Target: DcrB-related protein from Saccharothrix, possibly one domain of the full chain.

Target sequence: MTTPPKPTRTRPSITIDLPAGWFFKESYTLLEPTGRANVIVSSEPLDPAITAREYAETQGGLLAGEFPGYEPLGDIQPWRVRGVAEAWLREFSWRPEGSDPVCQIQAYTVRRGRGFTATATTTRAEMWDHRRVLTDVLRSIAVDPGAADAMAATQPAADAVTSTDRPAAGAELSR
Starting binder, a 63-residue minibinder: LTLLFLKLLAIAVLTDSGIPNASVEVKVEKDEEGNNVVTFDVKRDGEVKMRRRFTFPPDFLER

In silico complex, binder last:
């Protein structure tokens, strides 16, 4: 029996200057080795007054209104993300045009004027086989990873990436 | 690259985009080094609203 390799933590490998007024969106894309599942984690500027629950409810409205065959698998559930006070999880399926149904799990959180969304994807038929690894990936997410977790009690929260852009809720802007 | 992989990644890109009434178009090309360059265009009303591009080594998901 082969023991699976230990997961490794991702790290940002670049920095880049953001011109004043420019929109910033970042993402990580994780690909299951046989191509049968993936996780996209992304962030965007967000009004700091918007809560994680409100951010999650906005996505829910889009899914229910726009995604053919959308079927929520229960209500959104509390979720834990390191580095934030509040996160939410949604599982659902839908039928893309000309495709077998897919199943997705989304996690939502907010911090320091940014909204974070993680989306795990596989087919509905294969979700049973992938659920544990996908939820483990979603559970491993930390906002402000690395030194910030270890130093959070001893350092001001002044290190956040600053953006002057106020994005729309994603509908009208390029990403 | 497999068809299933491209479909699932396109679906993930579309869902992550949050753009209503959109579709995703997939283009696969080879670069000078033989890598597969995959472009996902999220389109609405005939206009590209978001683009994601990935480069995969030539042997990625070969069968």
């Amino acid at each position: 029996m082969t023991t699976p390799p230990k997961p490794t933590r991702t790290r940002p490998s670049i920095t880049i200057d953001l011109p004043a007024g420019w929109f910033f969106k970042e993402s990580y894309t994780l690909l299951e080795p046989t191509g049968r599942a993936n996780v996209i984690v992304s962030s965007e500027p967000l009004d700091p007054a918007i809560t994680a629950r409100e951010y999650a409810e906005t996505q829910g409205g889009l899914l229910a209104g726009e995604f053919p065959g959308y079927e929520p698998l229960g209500d959104i559930q509390p979720w834990r993300v390191r580095g934030v006070a509040e996160a939410w999880l949604r599982e659902f399926s839908w039928r893309p045009e000309g495709s077998d149904p897919v199943c997705q799990i989304q996690a939502y959180t907010v911090r320091r004027g940014r909204g974070f969304t993680a989306t795990a994807t596989t087919t509905r038929a294969e979700m049973w086989d992938h659920r544990r690894v996908l939820t483990d990936v979603l559970r491993s997410i930390a906002v402000d990873p690395g030194a910030a977790d270890a130093m959070a009690a001893t350092q001001p929260a002044a290190d956040a990436v600053t953006s002057t852009d106020r994005p729309a809720a994603g509908a009208e802007l390029s990403r | 690259l497999t068809l299933l992989f491209l479909k699932l990644l396109a679906i993930a890109v579309l869902t992550d985009s949050g753009i209503p009434n959109a579709s995703v178009e997939v283009k696969v090309e080879k670069d000078e080094e033989g890598n597969n360059v995959v472009t996902f265009d999220v389109k609405r009303d005939g206009e590209v609203k978001m683009r994601r591009r990935f480069t995969f080594p030539p042997d990625f998901l070969e069968r």

Every structure and every binding outcome below was computed by a model; none was measured in the laboratory.

The first mutant carried two mutations in the binder's first helix, I11T and D16N, and is predicted to bind more tightly than the starting design. It became the incumbent. I11 had packed on the target's W94, P96 and V102; T11 kept W94 and V102 but lost P96. D16 had packed on I40 and hydrogen-bonded to S42. N16 kept both and added side-chain hydrogen bonds to T119 and to the backbone of I40 and T117. The binder also shifted, bringing L14 against F67 and T15 against W94. The wider hydrogen bonding of N16 may have helped, but this mutant alone could not divide the credit between the two mutations.

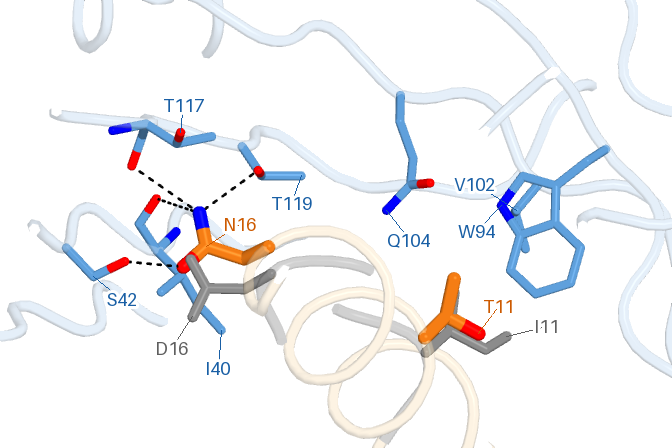
Close-up of I11T and D16N with target residues I40, S42, W94, V102, Q104, T117 and T119; the old side chains are gray, the new ones orange and the target's blue. In every panel, a dashed line is a polar contact in that particular model; only those that persist from model to model count as bonds in the text.

The next mutant combined L9A, in the first helix, with L61D, in a loop near the binder's C-terminus. Predicted affinity decreased sharply, and the incumbent stayed. L9 had packed on the target's L31, and L61 on T34 and G35. The model did not settle on a reliable placement for the mutant, so its new contacts could not be read. Both mutations removed greasy surface from places where the incumbent had used it, which probably hurt, though the pair did not show which mattered more.

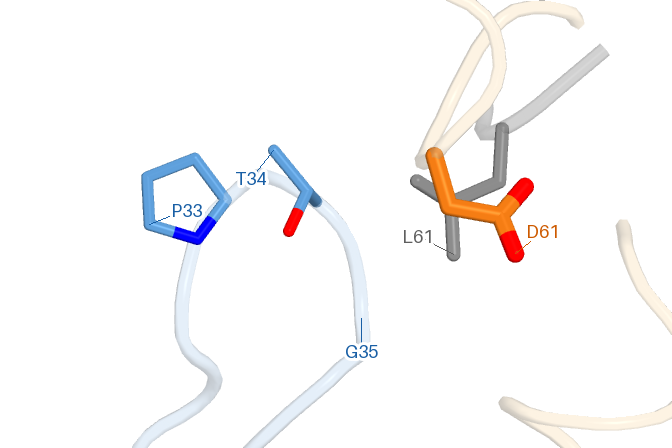
Close-up of L61D with target residues P33, T34 and G35.

T15H changed a helix residue in the middle of the interface, and is predicted to be strongly harmful. The incumbent was kept. T15 had packed on the target's F67, W94 and Q104, with its side chain hydrogen-bonded to Q104 and its backbone to Q106. Again the model gave no trustworthy placement. Histidine is much bulkier than threonine, so it may simply not have fitted among so many neighbors.

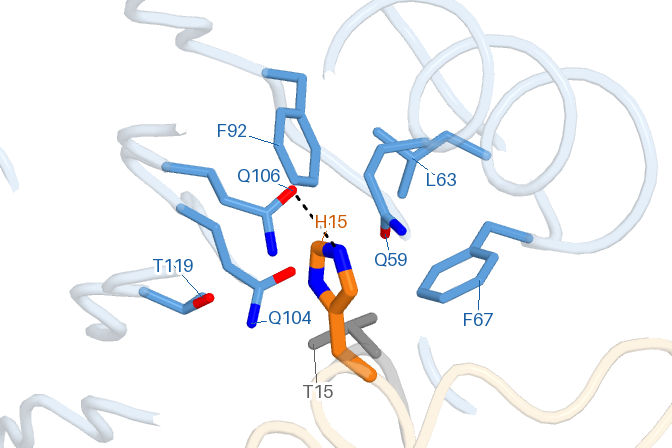
Close-up of T15H with target residues Q59, L63, F67, F92, Q104, Q106 and T119.

N16D put the original aspartate back while leaving T11 in place. This mutant is predicted to bind more weakly than the incumbent, which was retained. D16 still packed on the target's I40 and hydrogen-bonded to S42, but the bonds to T119 and to the backbone of I40 and T117 were gone. Nearby, L14 lost F67, and T15 exchanged W94 for T119 and lost its backbone bond to Q106. The likeliest reason is the lost hydrogen bonding. Because only residue 16 changed, the result also showed that asparagine there was worth having alongside T11; what T11 contributed remained open.

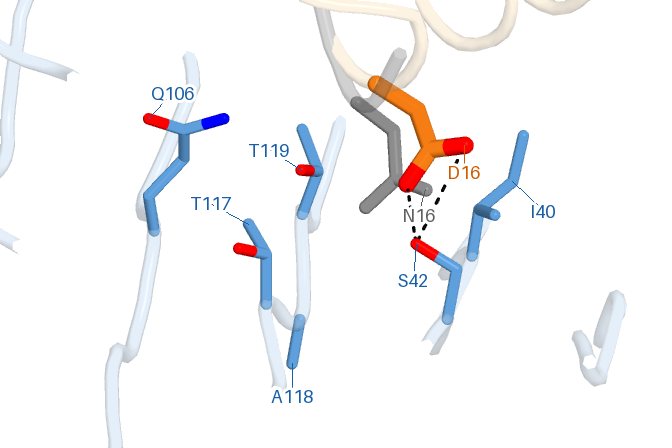
Close-up of N16D with target residues I40, S42, Q106, T117, A118 and T119.

L14A trimmed a leucine in the first helix. It brought a large predicted loss, and the incumbent did not change. L14 had packed on the target's F67, whereas A14 hardly reached it, and the neighboring T15 came away from W94. Alanine has far less nonpolar surface to offer an aromatic ring, which probably accounts for at least part of the loss.

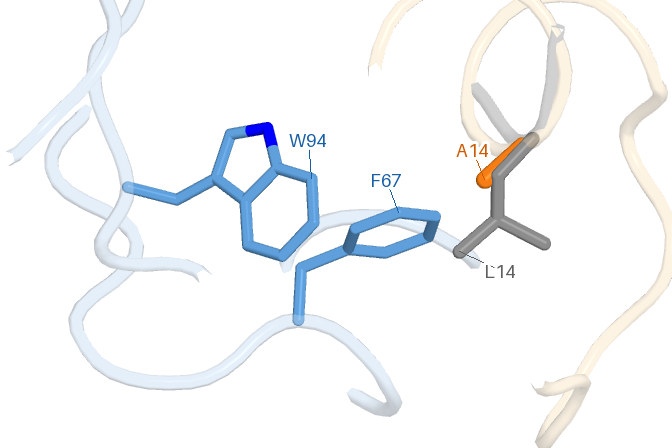
Close-up of L14A with target residues F67 and W94.

L9T and T15N were then made together, both in the first helix. The double mutant is predicted to weaken binding greatly, so the incumbent stood. L9 had supplied packing on the target's L31; T15 had packed on F67, W94 and Q104 and held its hydrogen bonds to Q104 and Q106. No dependable placement emerged for the mutant. Threonine is smaller and more polar than leucine, a poor exchange beside L31, but the share of the loss due to T15N could not be separated.

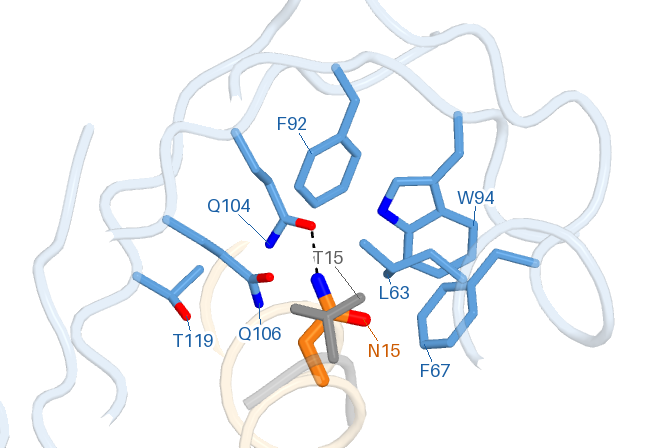
Close-up of T15N with target residues L63, F67, F92, W94, Q104, Q106 and T119.

The next mutant paired T2S, near the binder's N-terminus, with N16D. Predicted affinity decreased, and the incumbent was kept. Residue 2 had no lasting contact with the target either before or after. D16 again kept I40 and S42 while losing T119 and the backbone of I40 and T117. The binder shifted, with P20 gaining the target's E66 but L14 losing F67. N16D alone had already given a loss with the same changes at residue 16, so it probably explains most of this one, and nothing here suggested a benefit from T2S.

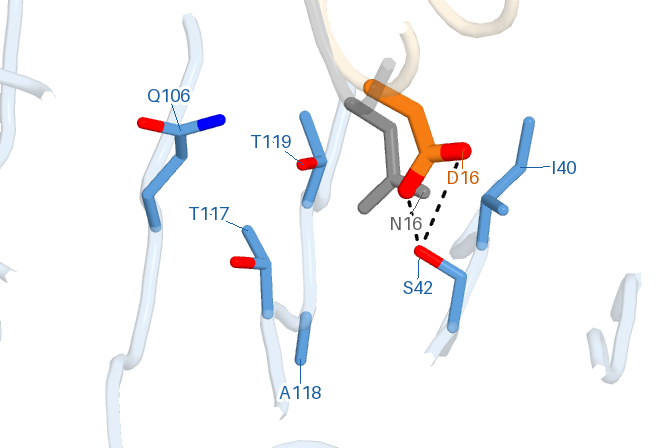
Close-up of N16D, made together with T2S, with target residues I40, S42, Q106, T117, A118 and T119.

A12G removed a methyl group from the face of the first helix that lies against the target. The mutant is predicted to bind more tightly, and it became the new incumbent. A12 had packed on I40; G12 made only slight contact with N38, I40, Q104 and T121. Its neighbors gained instead: L9 reached N38, T11 reached T121 and V13 packed on I40. A plausible reading is that the smaller residue let the side chains around it settle more closely on the target.

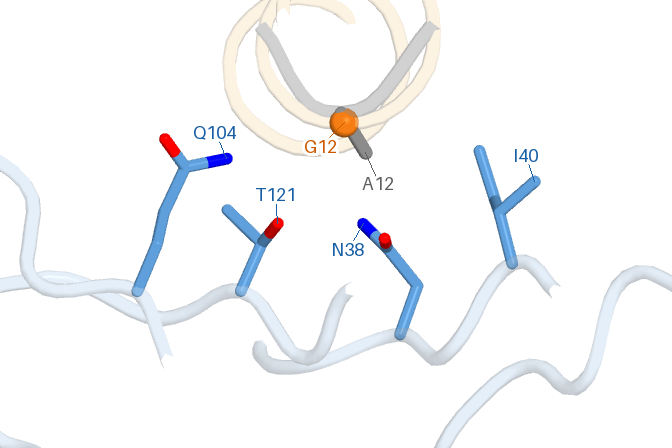
Close-up of A12G with target residues N38, I40, Q104 and T121.

V13I lengthened the helix side chain that now lay on I40. It is predicted to be harmless, with no clear change in affinity, and the incumbent was not replaced. I13 packed on the target's I40 just as V13 had. The binder shifted, and its loop found new partners near the target's C-terminus: N21 packed on A168, S23 packed on E172, and the backbone of V24 bonded to that of E172. These extra contacts brought no visible predicted gain, and the contacts do not say why.

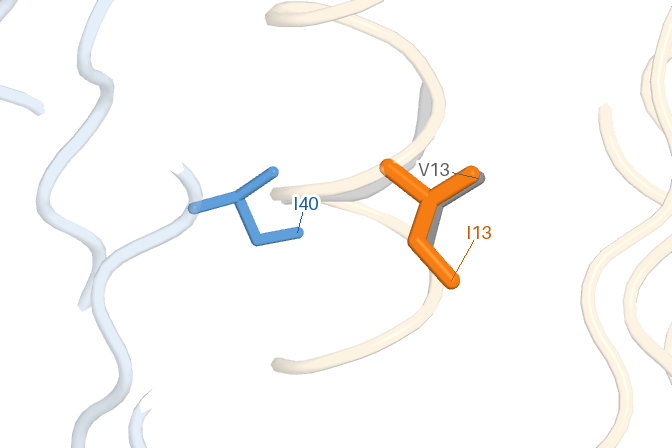
Close-up of V13I with target residue I40.

F5Y added a hydroxyl group to an aromatic residue near the start of the helix. This small change is predicted to be very harmful, and the incumbent remained. Both F5 and Y5 packed on the target's L31 and G35, so the listed contacts do not explain the drop. One possibility is that the polar hydroxyl was poorly placed beside a nonpolar patch.

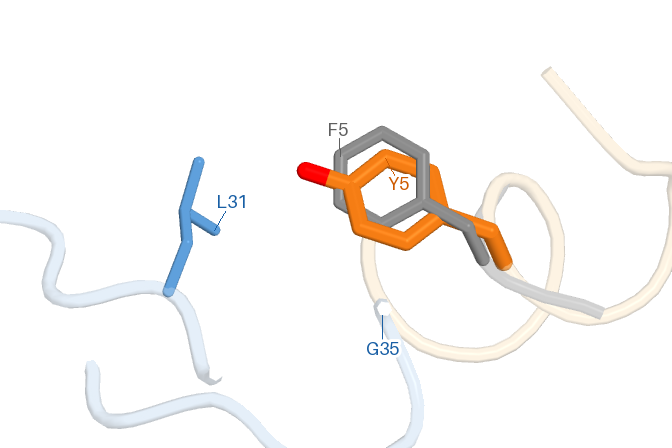
Close-up of F5Y with target residues L31 and G35.

M50E changed a residue on the binder's third strand, away from the helix. Predicted affinity increased, and this mutant became the incumbent. M50 had made no lasting contact with the target. E50 packed on K25 and formed a salt bridge with it, a natural match of negative to positive charge and the probable source of the gain. In the helix, T15 picked up F92 and T119 but lost W94, while L14 lost F67.

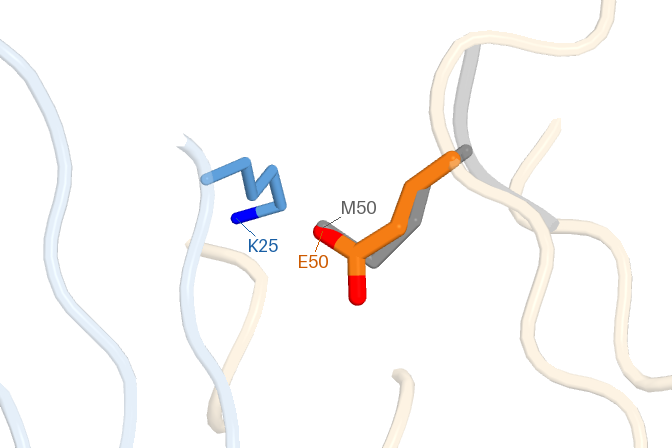
Close-up of M50E with target residue K25.

K7L replaced a charged residue in the first helix with a greasy one. The predicted effect was neutral, so the incumbent was left as it was. The side chain of K7 had hydrogen-bonded to the backbone of the target's G98; L7 packed on S99 and L173 instead. The binder shifted, and L4 lost R36 while L14 regained F67. The new packing may roughly have paid for the lost hydrogen bond.

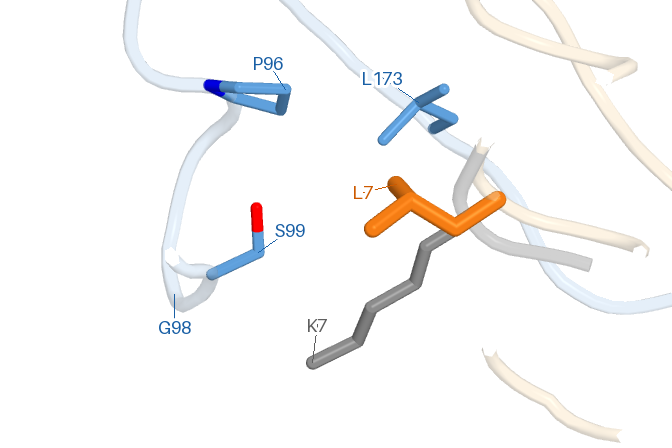
Close-up of K7L with target residues P96, G98, S99 and L173.

L9A was now tried without a partner mutation. It gave a large predicted loss, and the incumbent held. L9 had packed on the target's L31 and N38, but A9 only grazed N38 and I40. The binder moved, and the salt bridge between E50 and K25 disappeared. Loss of nonpolar bulk next to L31 is the simplest explanation. Shortening this one residue was enough to do serious predicted damage.

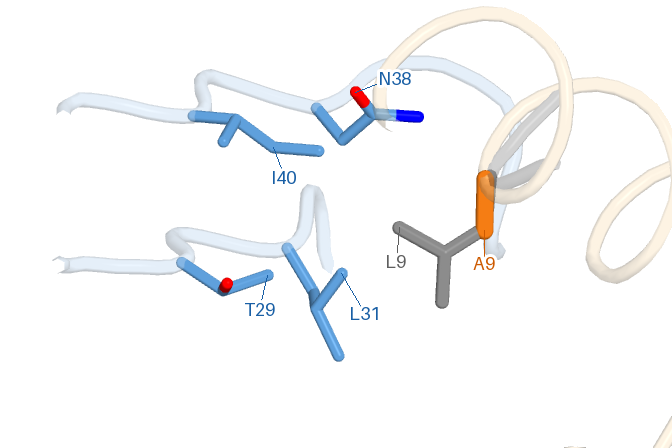
Close-up of L9A with target residues T29, L31, N38 and I40.

G12F placed a large aromatic ring where the helix had only glycine. The mutant is predicted to bind far more weakly, and the incumbent was kept. G12 had lain lightly against the target's N38, I40, Q104, T119 and T121. With F12 the model found no reliable placement. A ring probably had no room where the helix ran so close to the target, which agrees with the earlier predicted gain from alanine to glycine.

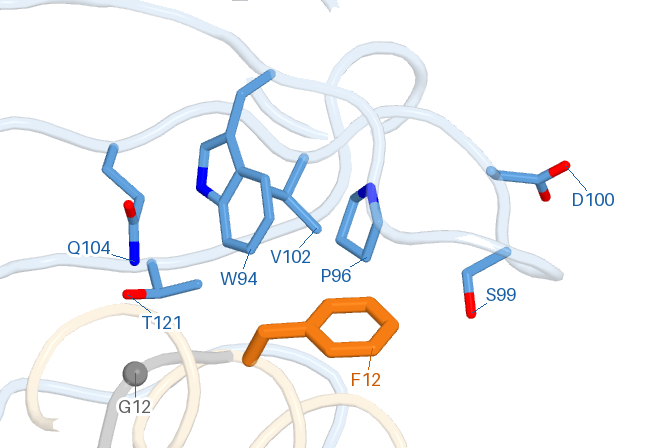
Close-up of G12F with target residues W94, P96, S99, D100, V102, Q104 and T121.

N16A removed the polar end of the asparagine. It is predicted to weaken binding, and the incumbent went unchanged. N16 had packed on the target's I40 and T119 and hydrogen-bonded to S42 and T119; A16 kept only the packing on I40. T15 also lost F92 and its backbone bond to Q106. As with aspartate, the loss fits a need for the hydrogen bonds that asparagine made.

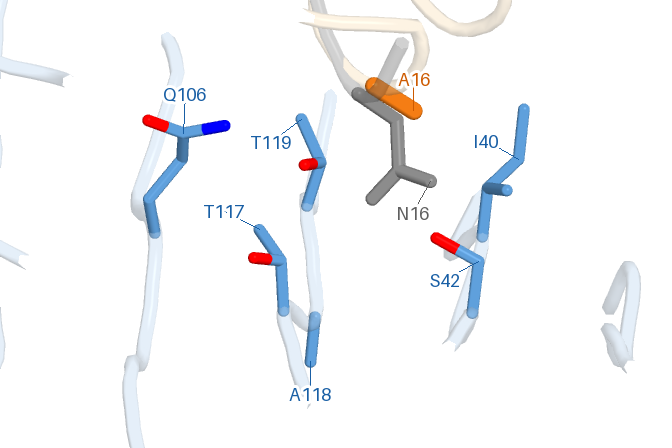
Close-up of N16A with target residues I40, S42, Q106, T117, A118 and T119.

K7I tested a second greasy residue at position 7. This one is predicted to be severely harmful, and the incumbent stayed. The hydrogen bond from K7 to the backbone of the target's G98 was lost, and I7 found no lasting contact in the shifted pose. L7 had at least gained packing on S99 and L173, which may be why leucine was tolerated and isoleucine was not.

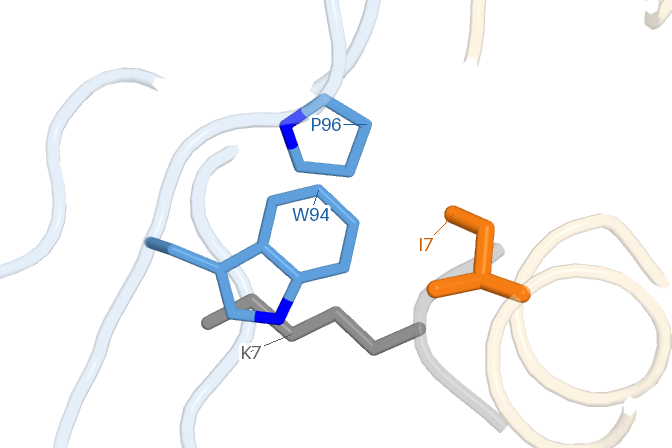
Close-up of K7I with target residues W94 and P96, the old binder laid onto the new pose.

G18L, in the loop after the first helix, was combined with R53Y on the third strand. Predicted affinity fell steeply, and the incumbent was retained. G18 had only brushed the target's Q59 and L62, while L18 packed on E44, Y55 and Q59. R53 had lain close to E172, and Y53 had no lasting contact. Losing a positive charge near E172 may have cost something, but the added packing of L18 makes the size of the drop hard to explain, and the two mutations were not separated.

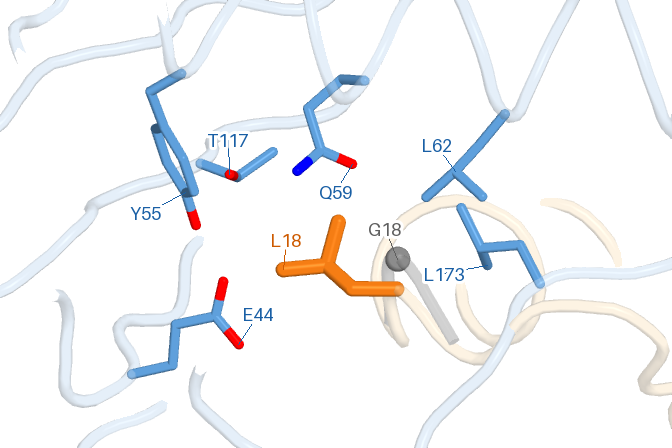
Close-up of G18L with target residues E44, Y55, Q59, L62, T117 and L173.

L9S put a small polar residue at position 9. The mutant is predicted to bind much more weakly, so the incumbent was again kept. L9 had packed on L31 and N38; S9 only skimmed N38, I40 and T121. The pose shifted, L61 lost the target's G35, T15 lost its backbone bond to Q106, and the salt bridge from E50 to K25 broke. Serine, like alanine, is too short to replace the nonpolar surface of leucine, the likely root of the loss.

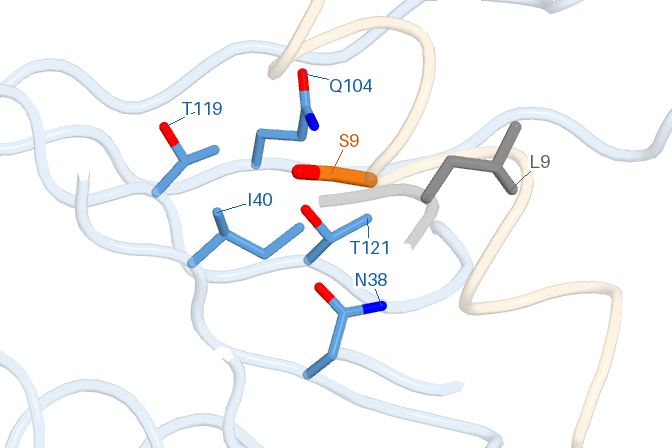
Close-up of L9S with target residues N38, I40, Q104, T119 and T121, the old binder laid onto the new pose.

The best design overall was therefore the M50E mutant, which also carried I11T, A12G and D16N. It is predicted to bind far more tightly than the starting design.

Final binder: LTLLFLKLLATGVLTNSGIPNASVEVKVEKDEEGNNVVTFDVKRDGEVKERRRFTFPPDFLER

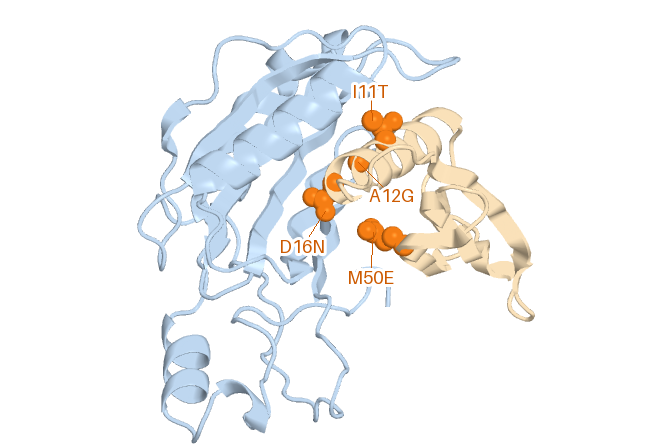
The whole final complex, with the target in pale blue, the binder in pale orange and the side chains that differ from the start as orange spheres.

For this target, the predictions favor a binder whose first helix carries most of the interface. Position 9 wants a full-sized nonpolar side chain against L31: alanine and serine each brought a large predicted loss, and threonine failed in company with T15N. Position 14 likewise favors leucine over alanine near F67, and position 5 favors phenylalanine over tyrosine beside L31 and G35. Position 12 should stay as small as possible, with glycine preferred to alanine and phenylalanine avoided.

Polar residues matter at the center. Position 16 favors asparagine, which hydrogen-bonds to S42 and T119; aspartate and alanine were both predicted to be weaker. Threonine suits position 15, among F67, F92, Q104 and T119; histidine was strongly unfavorable, while asparagine was tested only together with L9T. Threonine at position 11 came in with D16N, so its own value is unproven.

At the edges, a negative charge at position 50 is favored to pair with K25. Position 7 accepts lysine or leucine but not isoleucine, and position 13 takes valine or isoleucine equally well. L61D and the pair G18L and R53Y appeared only in combinations that lost heavily, so they are best treated with caution rather than ruled out. Above all, the predictions advise against shortening the helix's nonpolar contacts, crowding position 12, or giving up the hydrogen bonds of N16.